The target is a PepSY-like domain from a Chitinophagaceae bacterium, annotated as resembling a beta-lactamase inhibitor; the sequence used here may be one domain of a longer protein.

Target sequence: MKQFFTLVLLAASFFAKSTPVNSKPTEPAAVQAFEAAYGKNANATWNCTPSGCRVQFEHKGQYITAVYSQTGKLRFYKKHILSTQLPTALQLSLKNRLNAYWISDVQETSAPNGATYVITLENASKKITLNASGGTWQQTKTISKA

The binder is a minibinder of 68 residues, built from helices joined by short loops.

Starting binder sequence: DKKFEKIIKAYPKELQEYLKEILKELRKKDFDKVFKLFKKKLKKEGLSEKRRYAILNFFFQIKIIKQQ

A model of the two together, with the target as the first chain:
Amino acid sequence: MKQFFTLVLLAASFFAKSTPVNSKPTEPAAVQAFEAAYGKNANATWNCTPSGCRVQFEHKGQYITAVYSQTGKLRFYKKHILSTQLPTALQLSLKNRLNAYWISDVQETSAPNGATYVITLENASKKITLNASGGTWQQTKTISKA
Amino acid sequence: DKKFEKIIKAYPKELQEYLKEILKELRKKDFDKVFKLFKKKLKKEGLSEKRRYAILNFFFQIKIIKQQ
């Protein structure tokens, strides 16, 4: 003789990391600083955390991510760039990798102490991230694909 | 040549026809003219920035590989 217990409803809510928040935060200092620098931008997407606010927007045909402190101070910005916008030495140093990989992303980070670069290379089996703050690339991440 | 065929196959399948078209146009026109044409073409076709940049970065691979 078998006894059955009532099934306990387990609601597991999974929130993807990329939660789309399209609403502009209520008048924080970061929004005021952004609008003073770039004007109002209906396509801007905001994501605020305890460490500050991140805004993604298009300016002069380039997609930019800016990071502001809680007090509205610009910390840095990142641009998605084409590989031809890299410094020439960094372009040439990629040659041996480009036989096996294609370039899926190139980012420039502009901060007070200079520019740094991140490039993403992909093929069917791997996704590789390289970082540069000088004249050479250093591999910092490798992800295997299924 | 066969090197570019391997590189094209490494791209997402939905982008590969654009890359074949780039190679076809480069037989007829110089590099800078084809690059400018595709930059305008891809934006007019409404491709996302990610897809446009992935396709346009192929011009860089051609340039770097051929400079040997």

The site on the target combines three kinds of surface. One helix offers Ser83, Thr84, Gln91, Leu94, Lys95 and Leu98, a mostly greasy face with a positive charge toward one end. Strands supply Gln62, Tyr63, His80, Trp102, Ile103, Ser104 and Val106, and loops add Gly61, Ile81, Leu82, Asn99, Tyr101, Asn123 and Ala124. Most of the starting binder's contacts come from its helix 4. There, binder Phe60 sits among Ser83, Thr84, Gln91, Leu98 and Ile103 of the target, while binder Asn57 hydrogen-bonds to Ser83, both side chain and backbone. Near the other end of the binder, the backbone of Ala10 bonds to target Trp102, and Tyr11 and Pro12 lie against that same tryptophan. All structures and all shifts in binding described here are computed, not measured, so whether any of these designs binds in reality is unknown.

The first mutant carries K3L, F35W, A54Q and L56W. The modelled interaction gets much weaker, and the starting design stays the running best. In that design, Ala54 rests on target Trp102 and Leu56 on target Leu82, both from helix 4, while Lys3 and Phe35 have only marginal contact with the target. With all four mutations in place, the model no longer settles on a reliable placement for the binder. Bulky or polar replacements on helix 4 may disturb a close fit, but the four changes arrive together and none can be singled out.

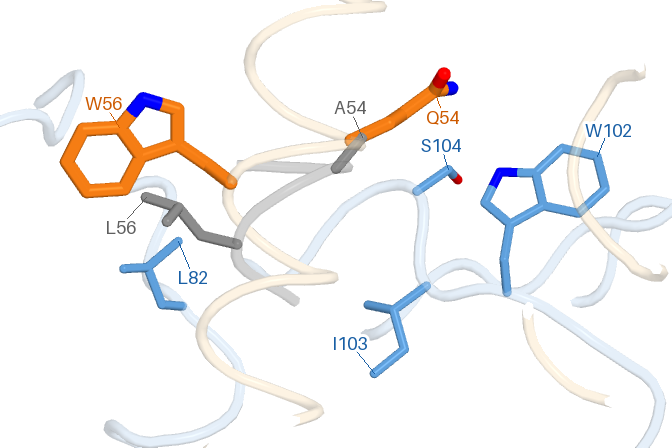
Close-up of A54Q and L56W near target Leu82, Trp102, Ile103 and Ser104, with the old side chains in gray, the new ones in orange and the target's residues in blue. Dashes in these pictures mark polar contacts in a single prediction; some don't hold up in repeat predictions, and the text doesn't count them.

Q67F, near the end of helix 4, is the only mutation in this mutant. The modelled interaction gets weaker, and the running best is unchanged. Gln67 has no lasting contact with the target, and neither does the phenylalanine that replaces it. The contacts therefore do not explain the loss; a large greasy side chain that finds no partner may simply be a poor exchange for a polar one.

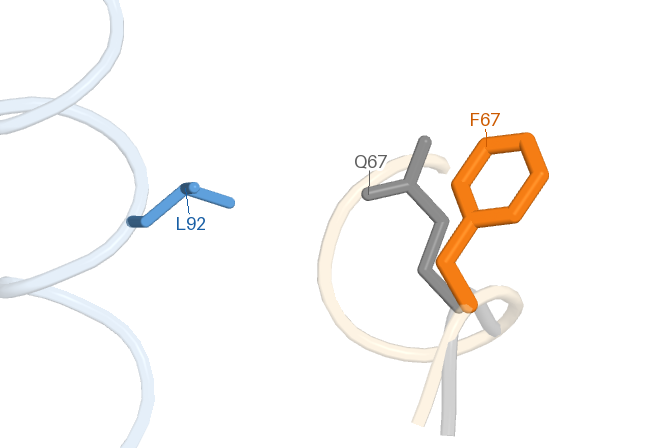
Close-up of Q67F, with target Leu92 drawn.

Now E49Q, at the start of the helix 4 contact surface. The modelled interaction gets stronger, so this mutant becomes the running best and the mutation is carried forward. Glu49 uses its side chain to bond to the backbone of target Tyr63 and also lies against that residue. Gln49 keeps the backbone bond and adds a second, to the backbone of target His80. Further along the helix, binder Ile64 now also touches target Leu98. A neutral amide of the same length probably suits this stretch of exposed strand backbone better than a negative charge does.

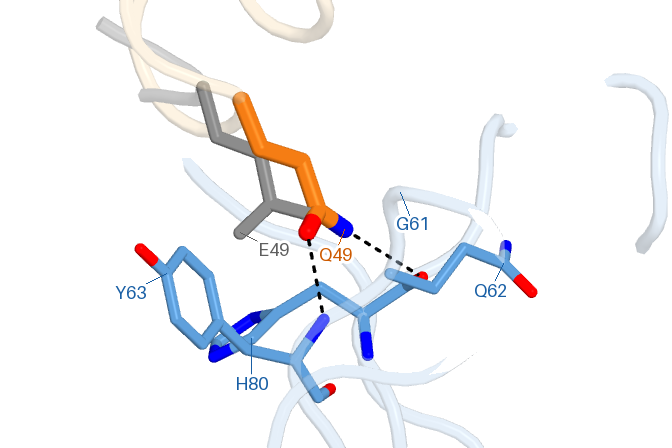
Close-up of E49Q beside target Gly61, Gln62, Tyr63 and His80.

The next mutant combines Y11M, P12Y, R52W and Q61F. The modelled interaction becomes far weaker than in the running best, which stays in place. Before the change, Tyr11 and Pro12 cover target Trp102 from the loop after helix 1, and Arg52 has a slight contact with target Gly61. Gln61 bonds through its side chain to the backbone of target Leu98 and Tyr101 and lies against Leu98. Afterwards the predicted placement is too uncertain to read any contacts from it. Q61F removes a side chain able to make those backbone bonds, which may contribute, though the blame cannot be divided among the four.

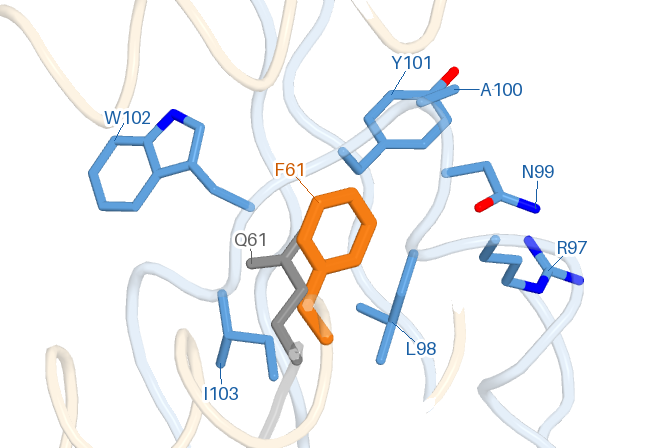
Close-up of Q61F, with the mutant laid onto the earlier design's pose, near target Arg97, Leu98, Asn99, Ala100, Tyr101, Trp102 and Ile103.

F60K changes the residue at the center of the helix 4 contact surface. It costs a great deal: the modelled interaction gets much weaker, and the running best keeps its phenylalanine. Phe60 touches six target residues, namely Ser83, Thr84, Gln91, Leu94, Leu98 and Ile103. Lys60 is left with Gln91 alone, which it both touches and hydrogen-bonds. Elsewhere, binder Ala10 loses its contact with target Asn123, and binder Tyr53 its hydrogen bond to target Gln62. The likely reason is that a charged chain cannot replace a broad aromatic one on a surface lined with Leu94, Leu98 and Ile103.

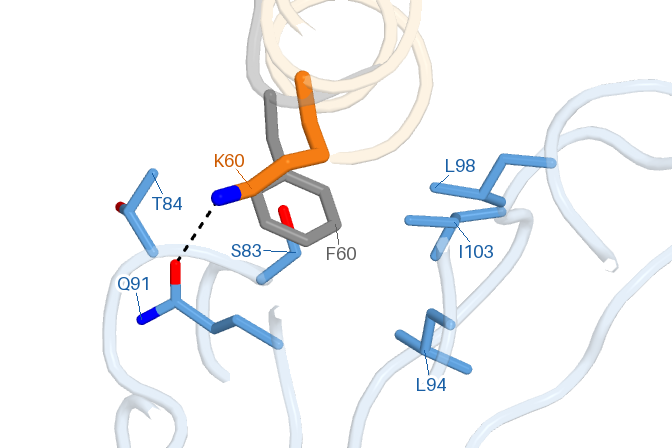
Close-up of F60K among target Ser83, Thr84, Gln91, Leu94, Leu98 and Ile103.

In the loop after helix 1, the mutation is Y11R. The modelled interaction gets weaker, and the mutant is set aside. Arg11 still lies against target Trp102, as Tyr11 does, so the main contact survives in name. Binder Ala10, next door, loses its touch on target Asn123. An aromatic ring probably makes a better partner for the tryptophan than a charged, flexible chain.

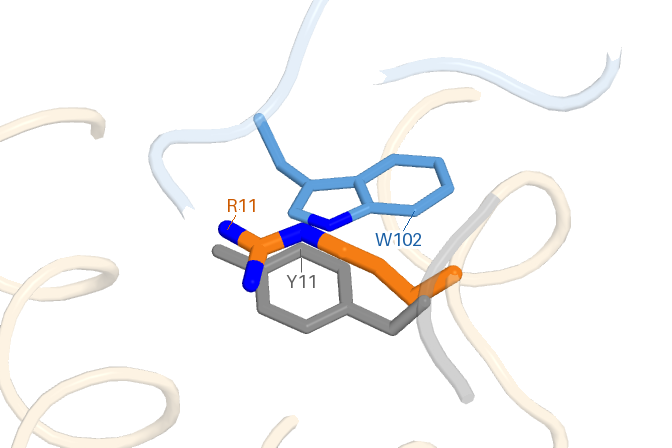
Close-up of Y11R against target Trp102.

Q61M comes next, on helix 4. The modelled interaction holds about level with the running best, which therefore stays as it is. Gln61 bonds to the backbone of target Leu98 and Tyr101 while lying against Leu98. Met61 gives up both hydrogen bonds but keeps Leu98 and adds contact with target Trp102. Greasy contact seems to make up for the lost polar bonds here, without improving on them.

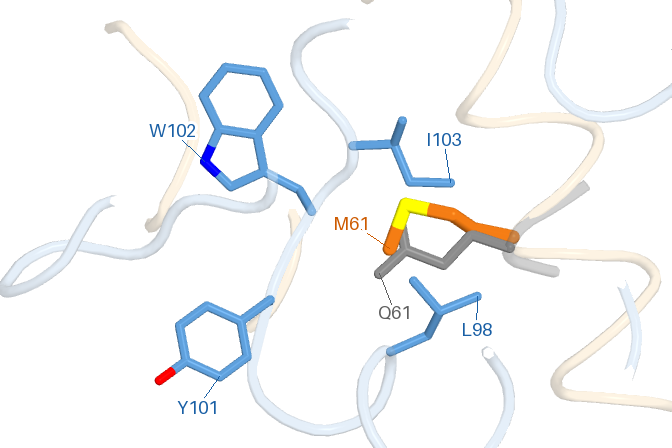
Close-up of Q61M near target Leu98, Tyr101, Trp102 and Ile103.

Four mutations go in together: P12V, Q49M, Y53Q and F60L. The modelled interaction gets far weaker, and none of them is kept. In the running best, Pro12 covers target Trp102, and Gln49 holds the backbone of Tyr63 and His80. Tyr53 bonds to target Gln62 and lies against His80, Ile81 and Leu82, while Phe60 fills its six-residue patch. The mutant has no dependable predicted placement, so its new contacts cannot be read. Q49M takes away a side chain that can hydrogen-bond and F60L takes away an aromatic ring; either could matter, but this mutant cannot separate them from the other two.

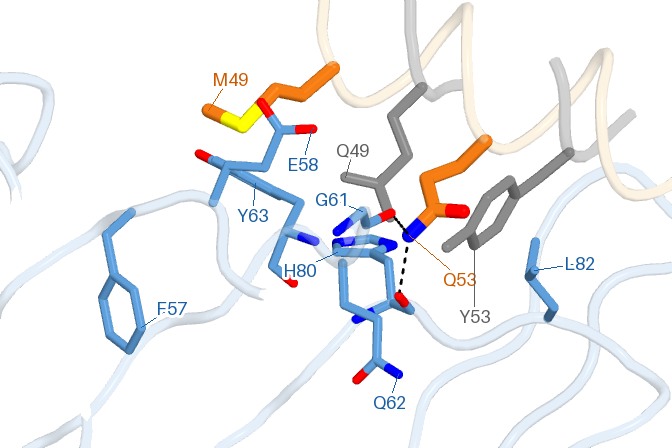
Close-up of Y53Q and Q49M near target Phe57, Glu58, Gly61, Gln62, Tyr63, His80 and Leu82.

Another mutant brings F60S, Q61E, I64S and Q68E, all toward the end of the binder. The modelled interaction gets weaker, and the running best remains. The binder shifts on the target. Ser60 touches Leu82 and bonds to Thr84, far less than Phe60 covers. Glu61 bonds to Ser83 instead of the backbone of Leu98 and Tyr101. Ser64 has only a faint contact with Thr84, where Ile64 rests on Lys95 and Leu98, and Glu68 loses its hold on Lys95. The new pose does bring gains: binder Lys50 reaches target Ser104 and forms a salt bridge with target Glu122, and binder Tyr53 bonds to the backbone of Ile81. Against that, Gln49 loses both its backbone bonds and Ala10 its contact with Asn123. The loss of greasy surface at positions 60 and 64 is a plausible cause, although the mutations are not tested separately here.

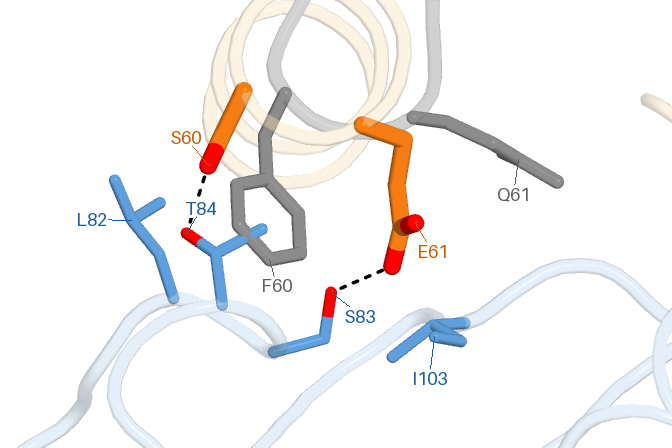
Close-up of F60S and Q61E, with the old binder laid onto the new pose, near target Leu82, Ser83, Thr84 and Ile103.

Position 61 changes again, this time with Q61N. The modelled interaction gets stronger, and this mutant is the new running best, now carrying E49Q and Q61N. Asn61 keeps the side-chain bonds to the backbone of target Leu98 and Tyr101 but gives up the packing against Leu98. On helix 1, binder Ile7 gains contact with target Asn99. The shorter amide may allow a closer fit while still reaching the backbone, though the contact changes are small and only partly account for the gain.

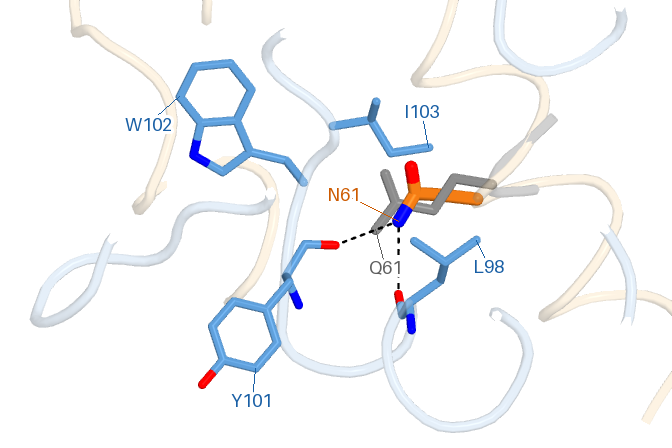
Close-up of Q61N near target Leu98, Tyr101, Trp102 and Ile103.

With Q67S, the modelled interaction is essentially unchanged, and the running best keeps Gln67. Neither the glutamine nor the serine has a lasting contact with the target, which fits the flat result. One small polar group replaces a longer one at a place that, in this pose, does little at the interface.

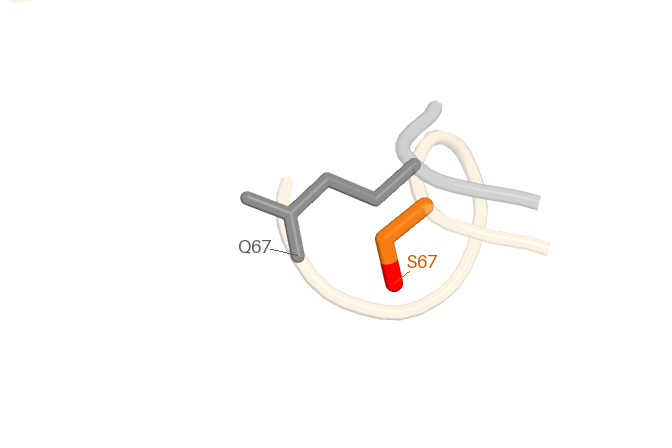
Close-up of Q67S, where no target residue is close enough to be drawn.

On helix 1, the mutation is I7D. The modelled interaction becomes much weaker, and Ile7 stays. Ile7 lies against target Asn99; Asp7 has no stable contact there. The damage spreads, since the backbone bond from binder Ala10 to target Trp102 disappears, along with both bonds from Asn61 to the backbone of Leu98 and Tyr101. A charged side chain is probably a poor stand-in for a greasy one at this position, and the wider losses suggest that the whole binder sits less well.

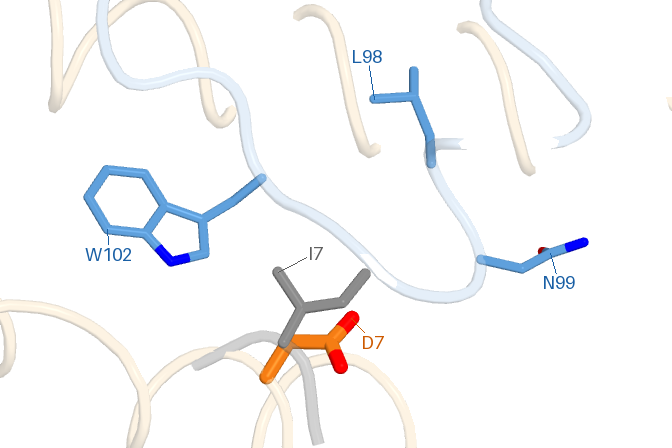
Close-up of I7D near target Leu98, Asn99 and Trp102.

N57K is next, one turn before Phe60 on helix 4. The modelled interaction gets far weaker, and the mutation is dropped. Asn57 bonds to both the side chain and the backbone of target Ser83 and rests against Ile103. With lysine there, the model offers no placement it can stand behind. A longer, charged chain probably does not fit where a compact amide serves both the serine and its backbone.

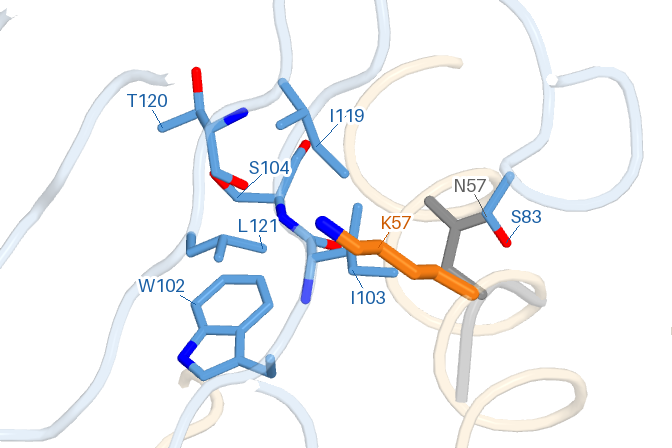
Close-up of N57K, with the mutant laid onto the earlier design's pose, near target Ser83, Trp102, Ile103, Ser104, Ile119, Thr120 and Leu121.

P12V is now made alone. The modelled interaction gets much weaker, and Pro12 stays in the running best. Pro12 lies against target Trp102 from the loop, whereas the valine mutant has no trustworthy predicted pose. Since both side chains are greasy, polarity does not explain the result; proline's rigidity in the loop may be what counts. This also shows that P12V is enough by itself to spoil the prediction, so the earlier mutant containing it says little about its three companions.

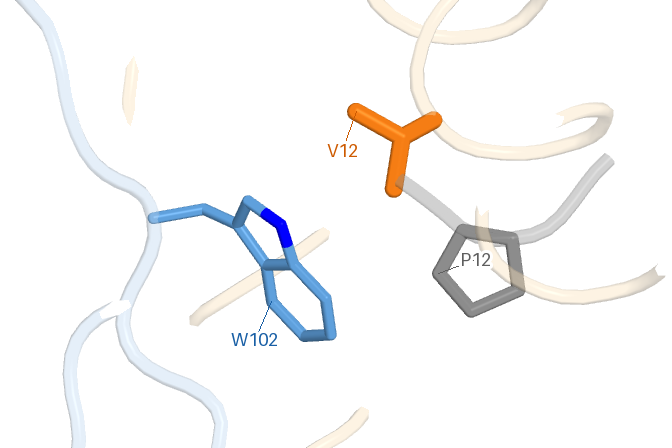
Close-up of P12V, with the mutant laid onto the earlier design's pose, against target Trp102.

Q49N shortens the side chain at position 49. The modelled interaction gets far weaker, and Gln49 is retained. In the current running best, Gln49 bonds to the backbone of target Tyr63. Asn49 still touches Tyr63 but makes no hydrogen bond to it, and a new salt bridge between binder Lys43 and target Glu58 does not rescue the mutant. The amide is the same, so the missing length is the likely problem.

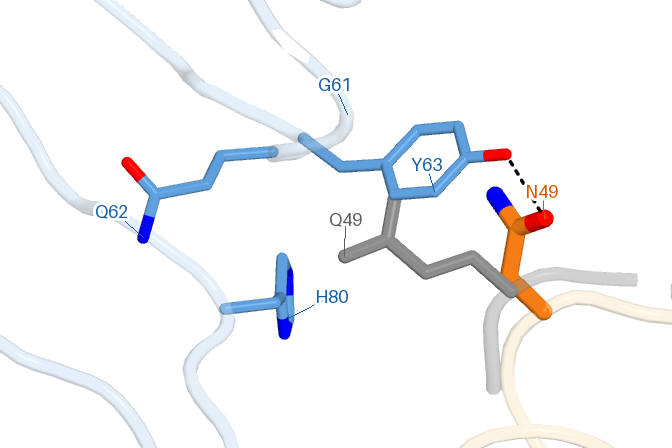
Close-up of Q49N beside target Gly61, Gln62, Tyr63 and His80.

This mutant combines Y53N, A54M, I64M and Q67S, all on helix 4. The modelled interaction gets stronger, and all four mutations enter the running best. Asn53 keeps only target Leu82, where Tyr53 also touches His80 and Ile81. Met54 lies firmly against Trp102 and Ser104, which Ala54 only grazes along with Ile103. Met64 holds Lys95 as Ile64 does and adds Leu98. Ser67 now bonds to target Lys95 through both its backbone and its side chain. Nearby, binder Asn61 regains contact with Leu98, and binder Gln68 touches Lys95. The two methionines probably help by adding flexible greasy surface, but the gain belongs to the set; Q67S alone, tried earlier, makes no real difference.

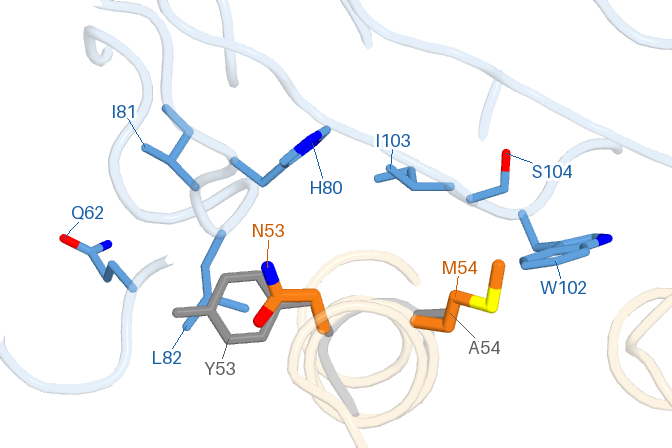
Close-up of Y53N and A54M near target Gln62, His80, Ile81, Leu82, Trp102, Ile103 and Ser104.

This last mutant is the best design overall. It differs from the start by E49Q, Y53N, A54M, Q61N, I64M and Q67S, and its modelled interaction is much stronger than the starting design's, with a confidently predicted interface.

Final binder sequence: DKKFEKIIKAYPKELQEYLKEILKELRKKDFDKVFKLFKKKLKKEGLSQKRRNMILNFFFNIKMIKSQ

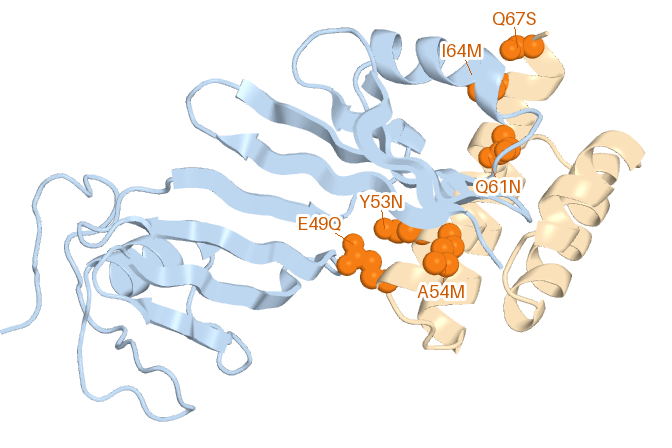
The whole final complex, with the target in pale blue, the binder in pale orange and the side chains that differ from the start as orange spheres.

Taken together, the predictions favor a binder whose helix 4 presents a greasy center flanked by compact polar groups. Position 60 wants a large aromatic side chain against target Leu94, Leu98 and Ile103: lysine alone is very costly there, and serine and leucine appear only in mutants that lose ground. Position 57 favors asparagine for target Ser83, and lysine should be avoided. At position 49, a neutral amide with glutamine's length best serves the backbone of Tyr63 and His80; glutamate is weaker and asparagine much weaker. Position 61 favors asparagine, which holds the backbone of Leu98 and Tyr101, while glutamine and methionine are about equal to each other and a step behind.

Around target Trp102, the predictions favor keeping Tyr11 and Pro12, as arginine at 11 and valine at 12 each weaken the modelled interaction on their own. Ile7, on helix 1, should stay greasy rather than become acidic. Methionine at 54 and 64, asparagine at 53 and serine at 67 look favorable as a set, but their separate shares are unknown, apart from the neutral result for serine at 67 before the other three are present. Phenylalanine at 67 is best avoided. The broad pattern is to place greasy side chains where the target offers leucine, isoleucine or tryptophan, to meet its exposed backbone with neutral amides of the right length, and to keep charge out of the center.